User: What surface does my minibinder cover on its target, the cytosolic 5'-nucleotidase 1A-like protein from Ovalentaria?

Target, possibly a single domain: LRVAFDGDAVLFSNESERVFKRGLQAFLEHEEEKVKDPMNQGLFKTFLEVLERLKKKLKDPNDPYKKCPIRTYLVTSRDGGCGGYRAFNTLRMWGLRVDEAVFLGGSKKGPTLEKIRPHIFFDDQQSHVEAALKVGTVACHVPISSE

Starting binder: SRAARVARQDRLLRLFFRALVEDLRAEVRRFAFTAYVGGERVPVPPADGDAASIERDLRQLERQYRVFRRYVLRRL

Predicted starting complex, target first:
């Protein structure tokens, strides 16, 4: 089972996405100011918690190269700057991880999803969901509360 | 239309539910740990307590699927 998540408004709250609506510079300044402050949880944080707990129980200490039947992915438009650090630090503060993370820096998600071939991809942006569907990836649009 | 968006999302969520509940459970049932017996690697199933703990997590994933399916479909 391969499960891929967007970060903002999926694993994390939509706080930084709201800031991005004021422009890229506002987002970069916000993330630099908040770089050490973890984000609030999104709808799918608790789902990742259970997946990660299950993955730990399916680890074979006598065969470290044995593949787990569950693999988790973060596929984010964030780059490796303060925004990317904040995403990883938020997961770390929650005691969570993903198996692979891709920081696209604004690049399209389709090519990455085509390589990953997840069983499902969760994203709050309809354009990202449509791009995933075009490469044969099952994708779910996560609605964002406007409140 | 909203009805079309709801139907499309419900179909996709059902495909994921099948992968989660049916396919993952089958993979987990076939999962074996490695033990060394006489210096050889031997597959062994999880102990009963570990198997029960794994089953509780699979059931929790199913419950969480039902919760977010309801949330997603209501807000389309």
């Amino acid at each position: 089972l391969r499960v891929a998540f967007d970060g903002d408004a999926v694993l994390f709250s939509n706080e930084s996405e709201r800031v991005f609506k004021r422009g890229l510079q506002a987002f970069l300044e916000h993330e630099e100011e908040k770089v050490k402050d973890p984000m609030n949880q999104g709808l799918f944080k608790t789902f990742l918690e259970v997946l990660e707990r299950l993955k730990k129980k399916l680890k074979d200490p006598n065969d470290p190269y044995k593949k787990c039947p569950i693999r988790t992915y973060l596929v984010t438009s964030r780059d490796g700057g303060c925004g990317g650090y904040r995403a990883f630090n938020t997961l770390r503060m929650w005691g969570l991880r993903v198996d692979e993370a891709v920081f696209l820096g604004g690049s399209k998600k389709g090519p990455t999803l085509e390589k990953i071939r997840p069983h499902i991809f969760f994203d709050d942006q309809q354009s990202h969901v449509e791009a995933a569907l075009k490469v044969g990836t099952v994708a779910c649009h996560v609605p964002i509360s406007s409140e | 239309s909203r009805a079309a968006r709801v139907a499309r999302q419900d179909r996709l969520l059902r495909l994921f539910f099948r992968a989660l509940v049916e396919d993952l459970r089958a993979e987990v049932r076939r999962f074996a740990f490695t033990a060394y017996v006489g210096g050889e690697r031997v597959p062994v199933p999880p102990a009963d307590g570990d198997a029960a703990s794994i089953e509780r997590d699979l059931r929790q994933l199913e419950r969480q699927y039902r919760v977010f399916r309801r949330y997603v479909l209501r807000r389309l």

Model: It covers a largely hydrophobic surface, where the target's helical Phe44, Phe47, Val50, Leu51, Leu54 and Leu58 adjoin strand residues such as Ile70, Phe122 and Cys140. Target Arg53 and Lys57 add positive charge. The binder lays two helices across this surface, and the loop between them reaches target Asp60. Structures and the effects of replacements are all inferred from computed predictions, not measured.

User: What does E27Y/A35I/Y36E/F68E do in the first trial?

Model: It is expected to reduce affinity sharply, so the starting design remains the baseline. Originally, binder Glu27 meets target Pro69, binder Tyr36 meets target Asn62, and the binder's Ala35 has no steady partner. Phe68, in the binder's second helix, sits against target Leu43, Phe44 and Phe122. A charge in that greasy patch could be costly, but the variant cannot be placed reliably and no replacement is isolated.

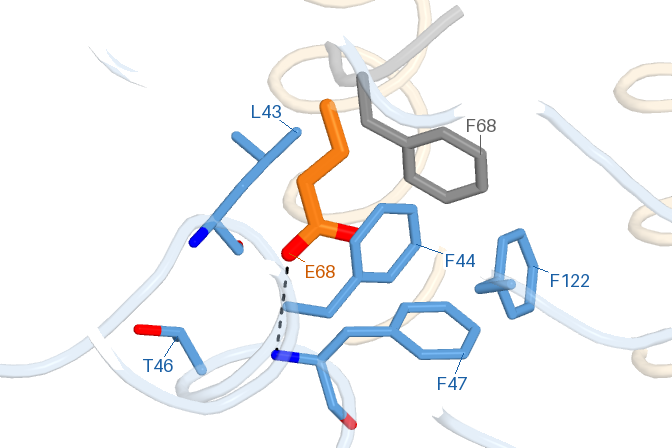
F68E, with the old side chain gray, the new one orange, and target residues including Leu43, Phe44 and Phe122 blue. Each close-up shows one of several predicted models, with close polar atoms joined by dashes; some don't hold up in repeat predictions, and the text doesn't count them.

User: How about L12F/F16K/T34V/D57M?

Model: This comes out far behind in the prediction, with no dependable pose. In the baseline, binder Leu12 and Phe16 cover hydrophobic target residues, binder Thr34 hydrogen-bonds to target Asp60, and binder Asp57 forms salt bridges with target Arg53 and Lys57. Burying a lysine or removing those charge pairs could each explain the decline.

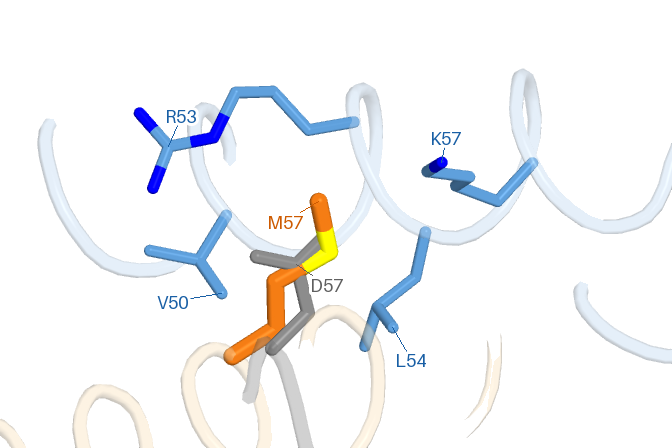
D57M beside target Val50, Arg53, Leu54 and Lys57.

User: And Q9Y/Y36S?

Model: That pair is expected to hurt badly. Gln9, in the binder's first helix, rests on target Cys140 and hydrogen-bonds to the backbone of target His141. Tyrosine may be too bulky there, while serine may give up the binder loop's contact with target Asn62. The new arrangement is too uncertain to tell.

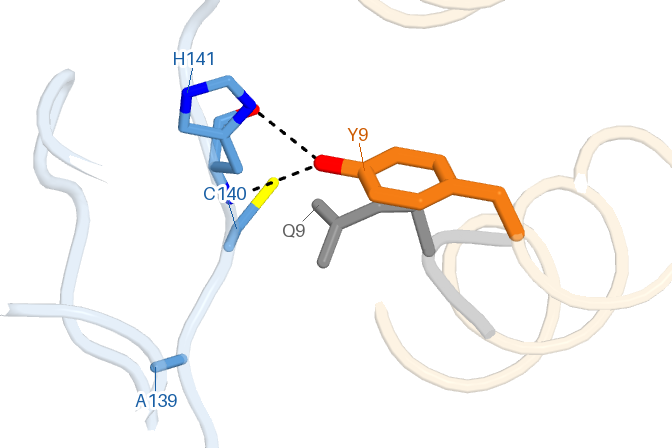
Q9Y near target Ala139, Cys140 and His141.

User: What happens with V67R/F68N?

Model: The modelled interface improves, and this becomes the baseline. Binder Val67 has no steady contact, and its arginine successor only grazes target Thr46. Binder Asn68 gives up the ring's contact with target Phe122 but stays against target Leu43 and Phe44, adding a hydrogen bond to the Leu43 backbone. Nearby, binder Gln64 trades target Phe47 for a hydrogen bond to Thr46, and binder Tyr65 reaches that phenylalanine. These polar contacts may help, though neither replacement can take sole credit.

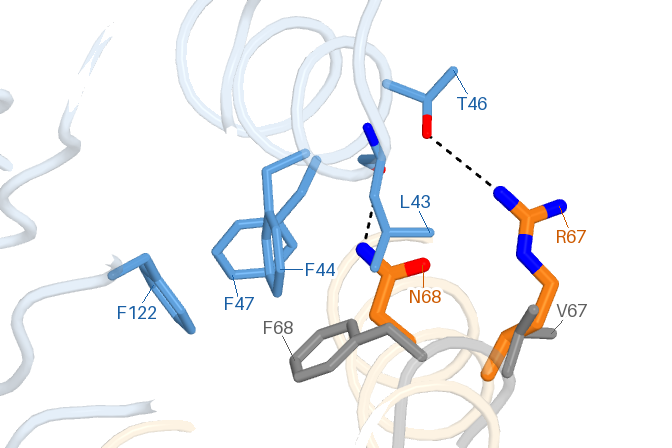
V67R/F68N with target Leu43, Phe44, Thr46, Phe47 and Phe122.

User: From there, what does D57Q/N68F give?

Model: It is expected to be a much weaker binder, and its position on the target is unresolved. Neutral glutamine cannot reproduce binder Asp57's salt bridges to target Arg53 and Lys57, and a phenylalanine side chain cannot hydrogen-bond to target Leu43. Either loss might contribute.

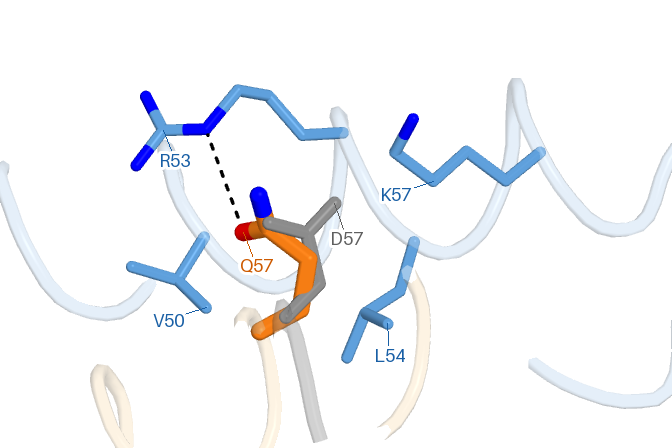
D57Q alongside target Arg53, Leu54 and Lys57.

User: How does F33K/Q60E fare?

Model: The modelled interface deteriorates severely. Phe33 in the binder's loop leans on target Asp60, which lysine hardly reaches. Binder Glu60 keeps glutamine's contact with target Val50 but lacks its hydrogen bond to target Arg53. Farther away, the binder's first helix loses interactions with target Glu130, Val138 and His141, which the local changes do not readily explain.

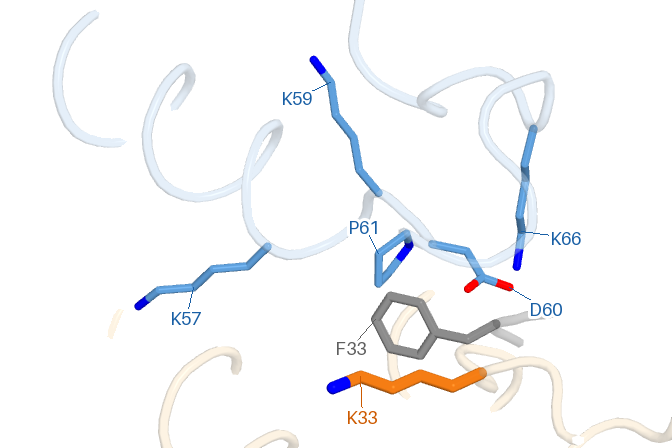
F33K near target Lys59, Asp60 and Pro61.

User: What if the pair is F33K/I54D?

Model: It is expected to reduce affinity greatly, and no trustworthy pose emerges. Besides losing the ring beside target Asp60, the binder loses Ile54, which lies along target Lys57. Aspartate might seem a good partner for lysine, but this spot may prefer nonpolar contact with the lysine's carbon chain. Both trials containing F33K fall far behind, which casts suspicion on it without isolating it.

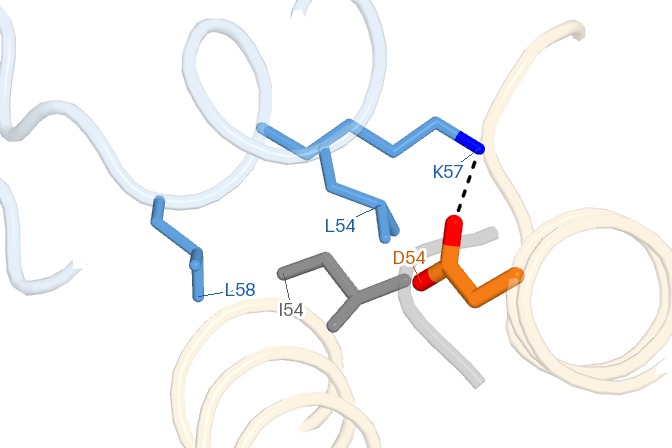
I54D facing target Leu54, Lys57 and Leu58.

User: What about F31E/L61Y?

Model: This lands far behind in the prediction. Binder Phe31 normally contacts target Leu58 and Lys66, while binder Leu61 nestles among target Phe47, Val50 and Leu51. Glutamate removes nonpolar surface and tyrosine may crowd the leucine's site, though there is no reliable new pose to confirm either idea.

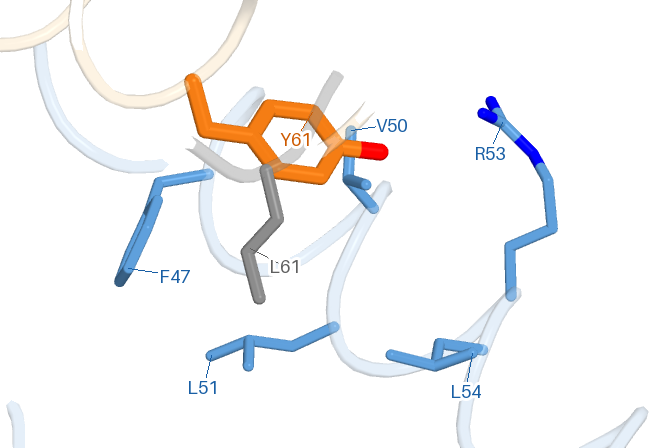
L61Y, laid onto the earlier design's pose, with target Phe47, Val50, Leu51 and Leu54.

User: And V28I/Q64E?

Model: Together they are expected to enhance affinity, and both join the baseline. Binder Ile28 contacts target Leu58 just as valine does, with an extra carbon to offer. Binder Glu64 keeps the hydrogen bond to target Thr46 and adds contact with target Phe47, while binder Phe31 regains target Pro69. Closer packing is a plausible reason.

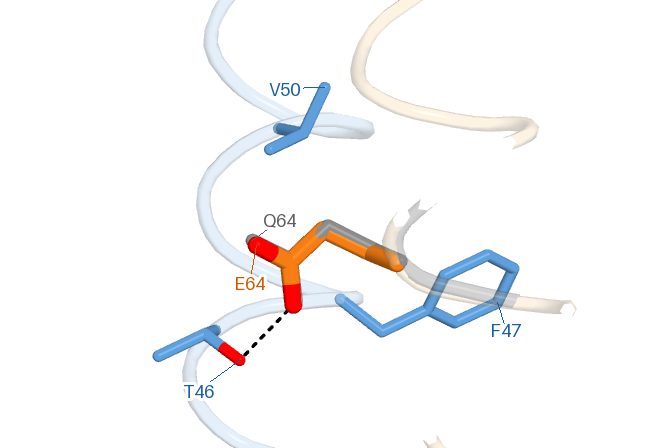
Q64E beside target Thr46, Phe47 and Val50.

User: What is the result for R8F/Q9Y/L15I/L61F?

Model: It is expected to be a far weaker binder, without a settled placement. The replacements remove binder Arg8, which pairs with target Glu130, and binder Gln9, which bonds to the backbone of target Ala139 and His141. Binder Leu15 only brushes target Val138, but binder Leu61 is closely surrounded by the target helix. Aromatic rings may fit poorly at binder positions 9 and 61.

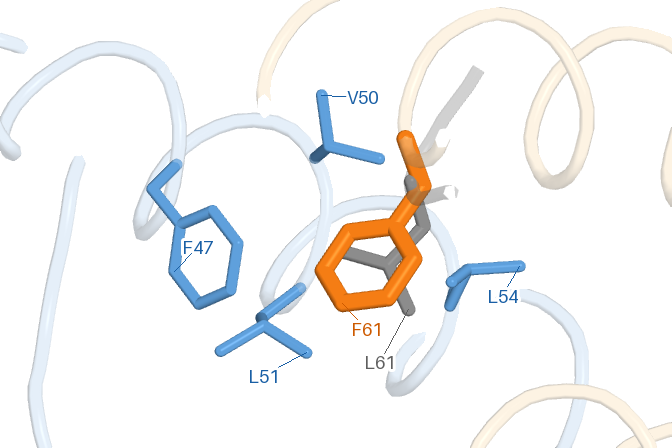
L61F among target Phe47, Val50, Leu51 and Leu54.

User: How does T34R/I54L/Q60E/V72I compare?

Model: It comes out ahead in the prediction and is carried forward as the baseline. Binder Leu54 now reaches target Leu58 as well as Lys57, and binder Ile72 adds target Leu43 to valine's contacts. Binder Glu60 turns a hydrogen bond with target Arg53 into a salt bridge, which it does not do alongside F33K. Binder Arg34 still touches target Asp60, although the hydrogen bonds from binder positions 34 and 9 disappear. Fuller hydrophobic contact and charge pairing may outweigh those losses.

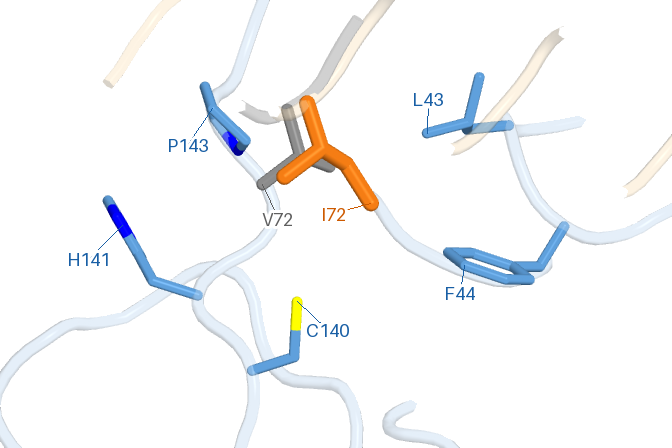
V72I with target Leu43, Phe44, Cys140 and Pro143.

User: What does S1G/F31V do?

Model: The prediction is essentially level, so the baseline stays. The binder's first residue has no steady partner in either form, and valine preserves binder Phe31's contact with target Leu58. A smaller hydrophobic side chain seems sufficient there.

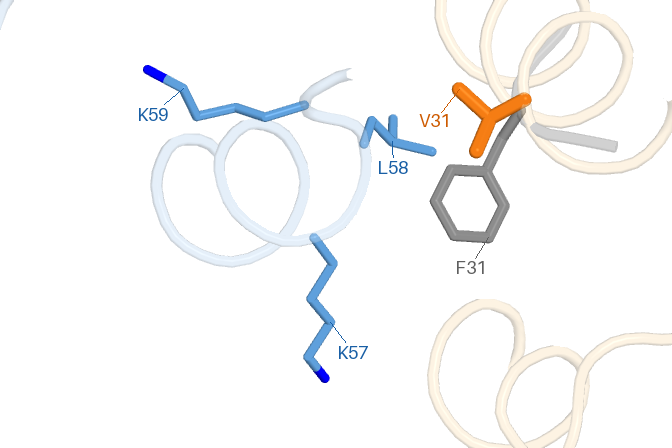
F31V near target Lys57, Leu58 and Lys59.

User: And L24Q/R34K?

Model: These replacements are expected to hurt substantially. Leu24, in the binder's first helix, fits against target Leu51, Leu54 and Ile70; glutamine loses the Leu51 contact and brings an amide into nonpolar surroundings. Binder Lys34 also lets go of target Asp60. Burying the polar group is a likely cost, but the two effects are not separated.

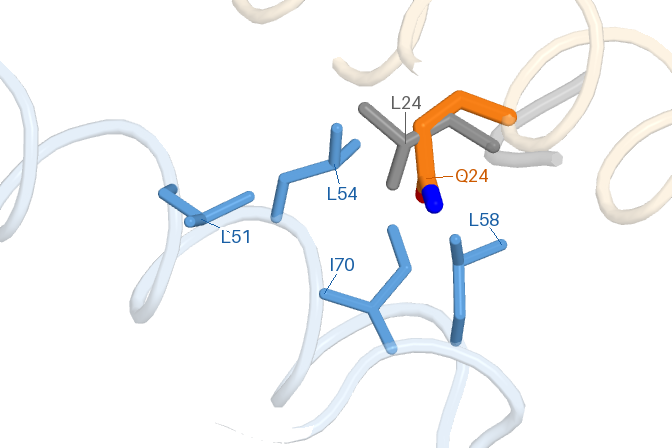
L24Q among target Leu51, Leu54, Leu58 and Ile70.

User: What comes of Q9M/R34T/E60Q/N68F?

Model: Predicted affinity is about unchanged, and the baseline is kept. Binder Met9 retains contact with target Cys140, binder Thr34 loses target Asp60, and binder Gln60 returns to a hydrogen bond with target Arg53. Binder Phe68 exchanges the bond to target Leu43 for contact with target Phe47 and Phe122. So the binder's Asn68 and Arg34 both look dispensable here, which points toward D57Q and L24Q as the costlier replacements in their trials.

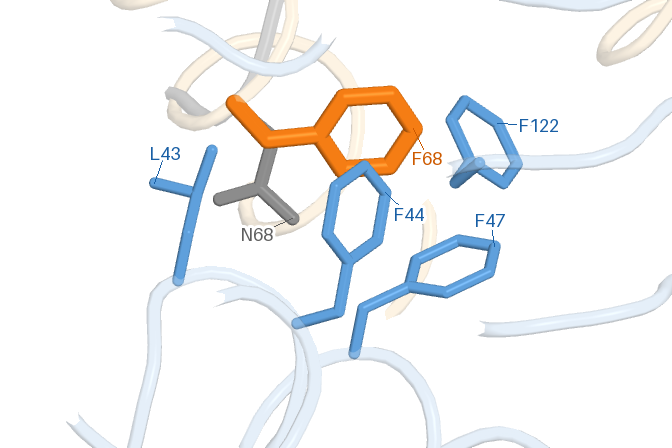
N68F against target Leu43, Phe44, Phe47 and Phe122.

User: How about D23T/L76A?

Model: The modelled interface holds roughly steady, and neither is adopted. Threonine loses binder Asp23's hydrogen bond to the backbone of target Leu1, but keeps target Ile70 and adds Pro69. The binder's terminal Leu76 merely skims target His141 and Pro143, so alanine probably sacrifices little by losing touch.

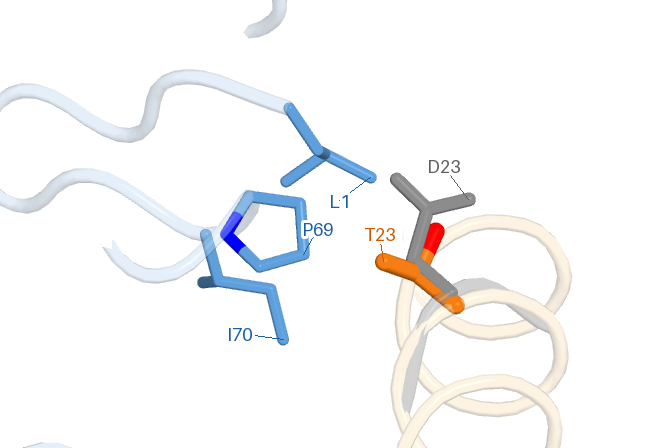
D23T beside target Leu1, Pro69 and Ile70.

User: What is the effect of A26R/Y65F?

Model: It is expected to make little difference, leaving the baseline in place. Binder position 26 makes no steady contact either way. Phenylalanine meets target Phe47 as binder Tyr65 does, suggesting that the hydroxyl is unnecessary.

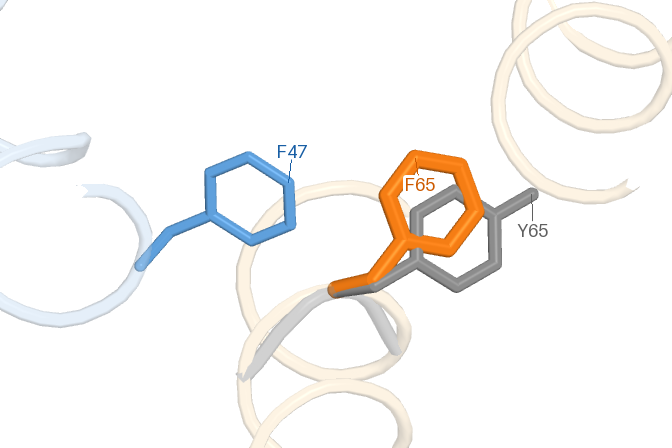
Y65F next to target Phe47.

User: And F17L/I28L/L54K/L61Q?

Model: The variant falls far behind in the prediction and cannot be positioned with confidence. In the baseline, binder Phe17 covers target Phe47, binder Ile28 and Leu54 meet target Leu58, and binder Leu61 sits amid the target's hydrophobic helical face. Lysine and glutamine probably suit that face poorly, though the milder replacements could also matter.

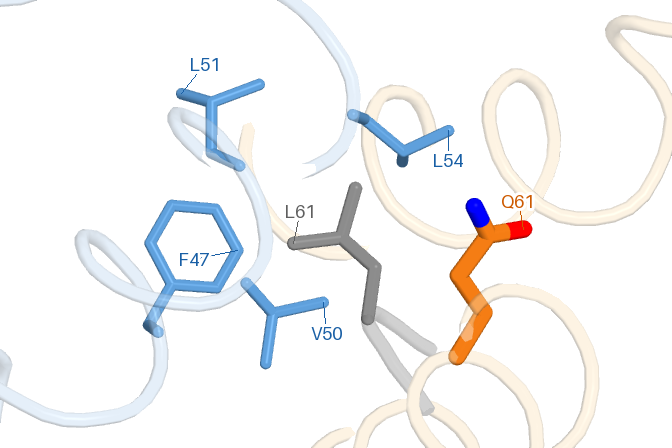
L61Q, laid onto the earlier design's pose, with target Phe47, Val50, Leu51 and Leu54.

User: What does L12I/Y71E give?

Model: It roughly ties with the baseline in the prediction and is not retained. Binder Ile12 keeps leucine's contact with target Val138. Binder Glu71 stays against target Leu43 but loses tyrosine's hydrogen bond to the backbone of target Ser145. Binder Arg75 may compensate by reaching that serine and bonding to the backbone of target Pro143.

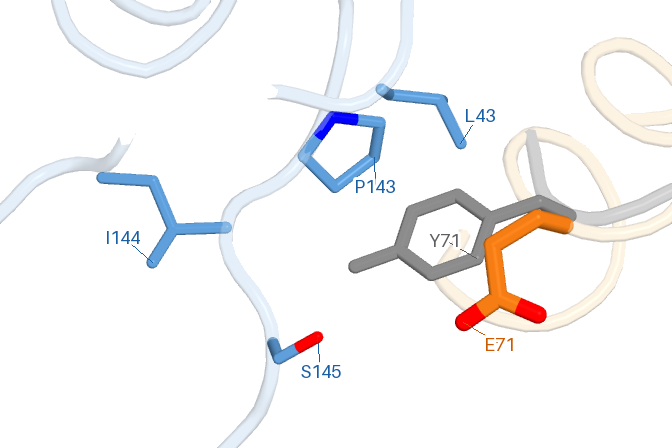
Y71E near target Leu43, Pro143, Ile144 and Ser145.

User: Which design is best overall?

Model: The one carrying V28I/T34R/I54L/Q60E/Q64E/V67R/F68N/V72I. It is expected to be a much stronger binder than the start, and its interface is predicted with confidence.

Its sequence: SRAARVARQDRLLRLFFRALVEDLRAEIRRFAFRAYVGGERVPVPPADGDAASLERDLRELEREYRRNRRYILRRL

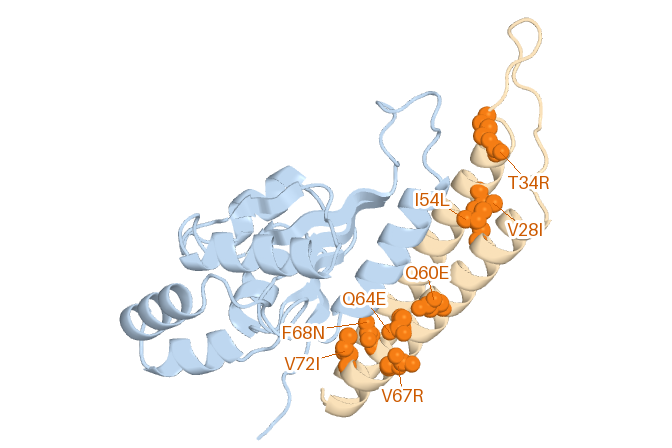
The final complex, with the target pale blue, the binder pale orange, and side chains that differ from the start as orange spheres.

User: What does this target want from a binder?

Model: The predictions favor a continuous hydrophobic face across both helices, although replacements always come in groups, so individual preferences are inferences. Binder Phe16, Phe17, Leu20 and Tyr65 gather around target Phe47. Aliphatic side chains at binder positions 24, 28, 54 and 61 follow the target helix toward its Leu58, while binder Ile72 covers target Leu43, Phe44 and Pro143.

Along the edge, they favor binder Asp57 opposite target Arg53 and Lys57, with glutamate or glutamine at binder positions 60 and 64. There is some freedom elsewhere in the binder: asparagine or phenylalanine at 68, valine at 31, methionine at 9 and phenylalanine at 65 all appear acceptable.

The binder changes to avoid, going by the predictions, are polar or charged residues at 16, 24, 54 and 61, aromatic rings at 9 and 61, glutamate at 31 or 68, lysine at 33, and loss of the negative charge at 57.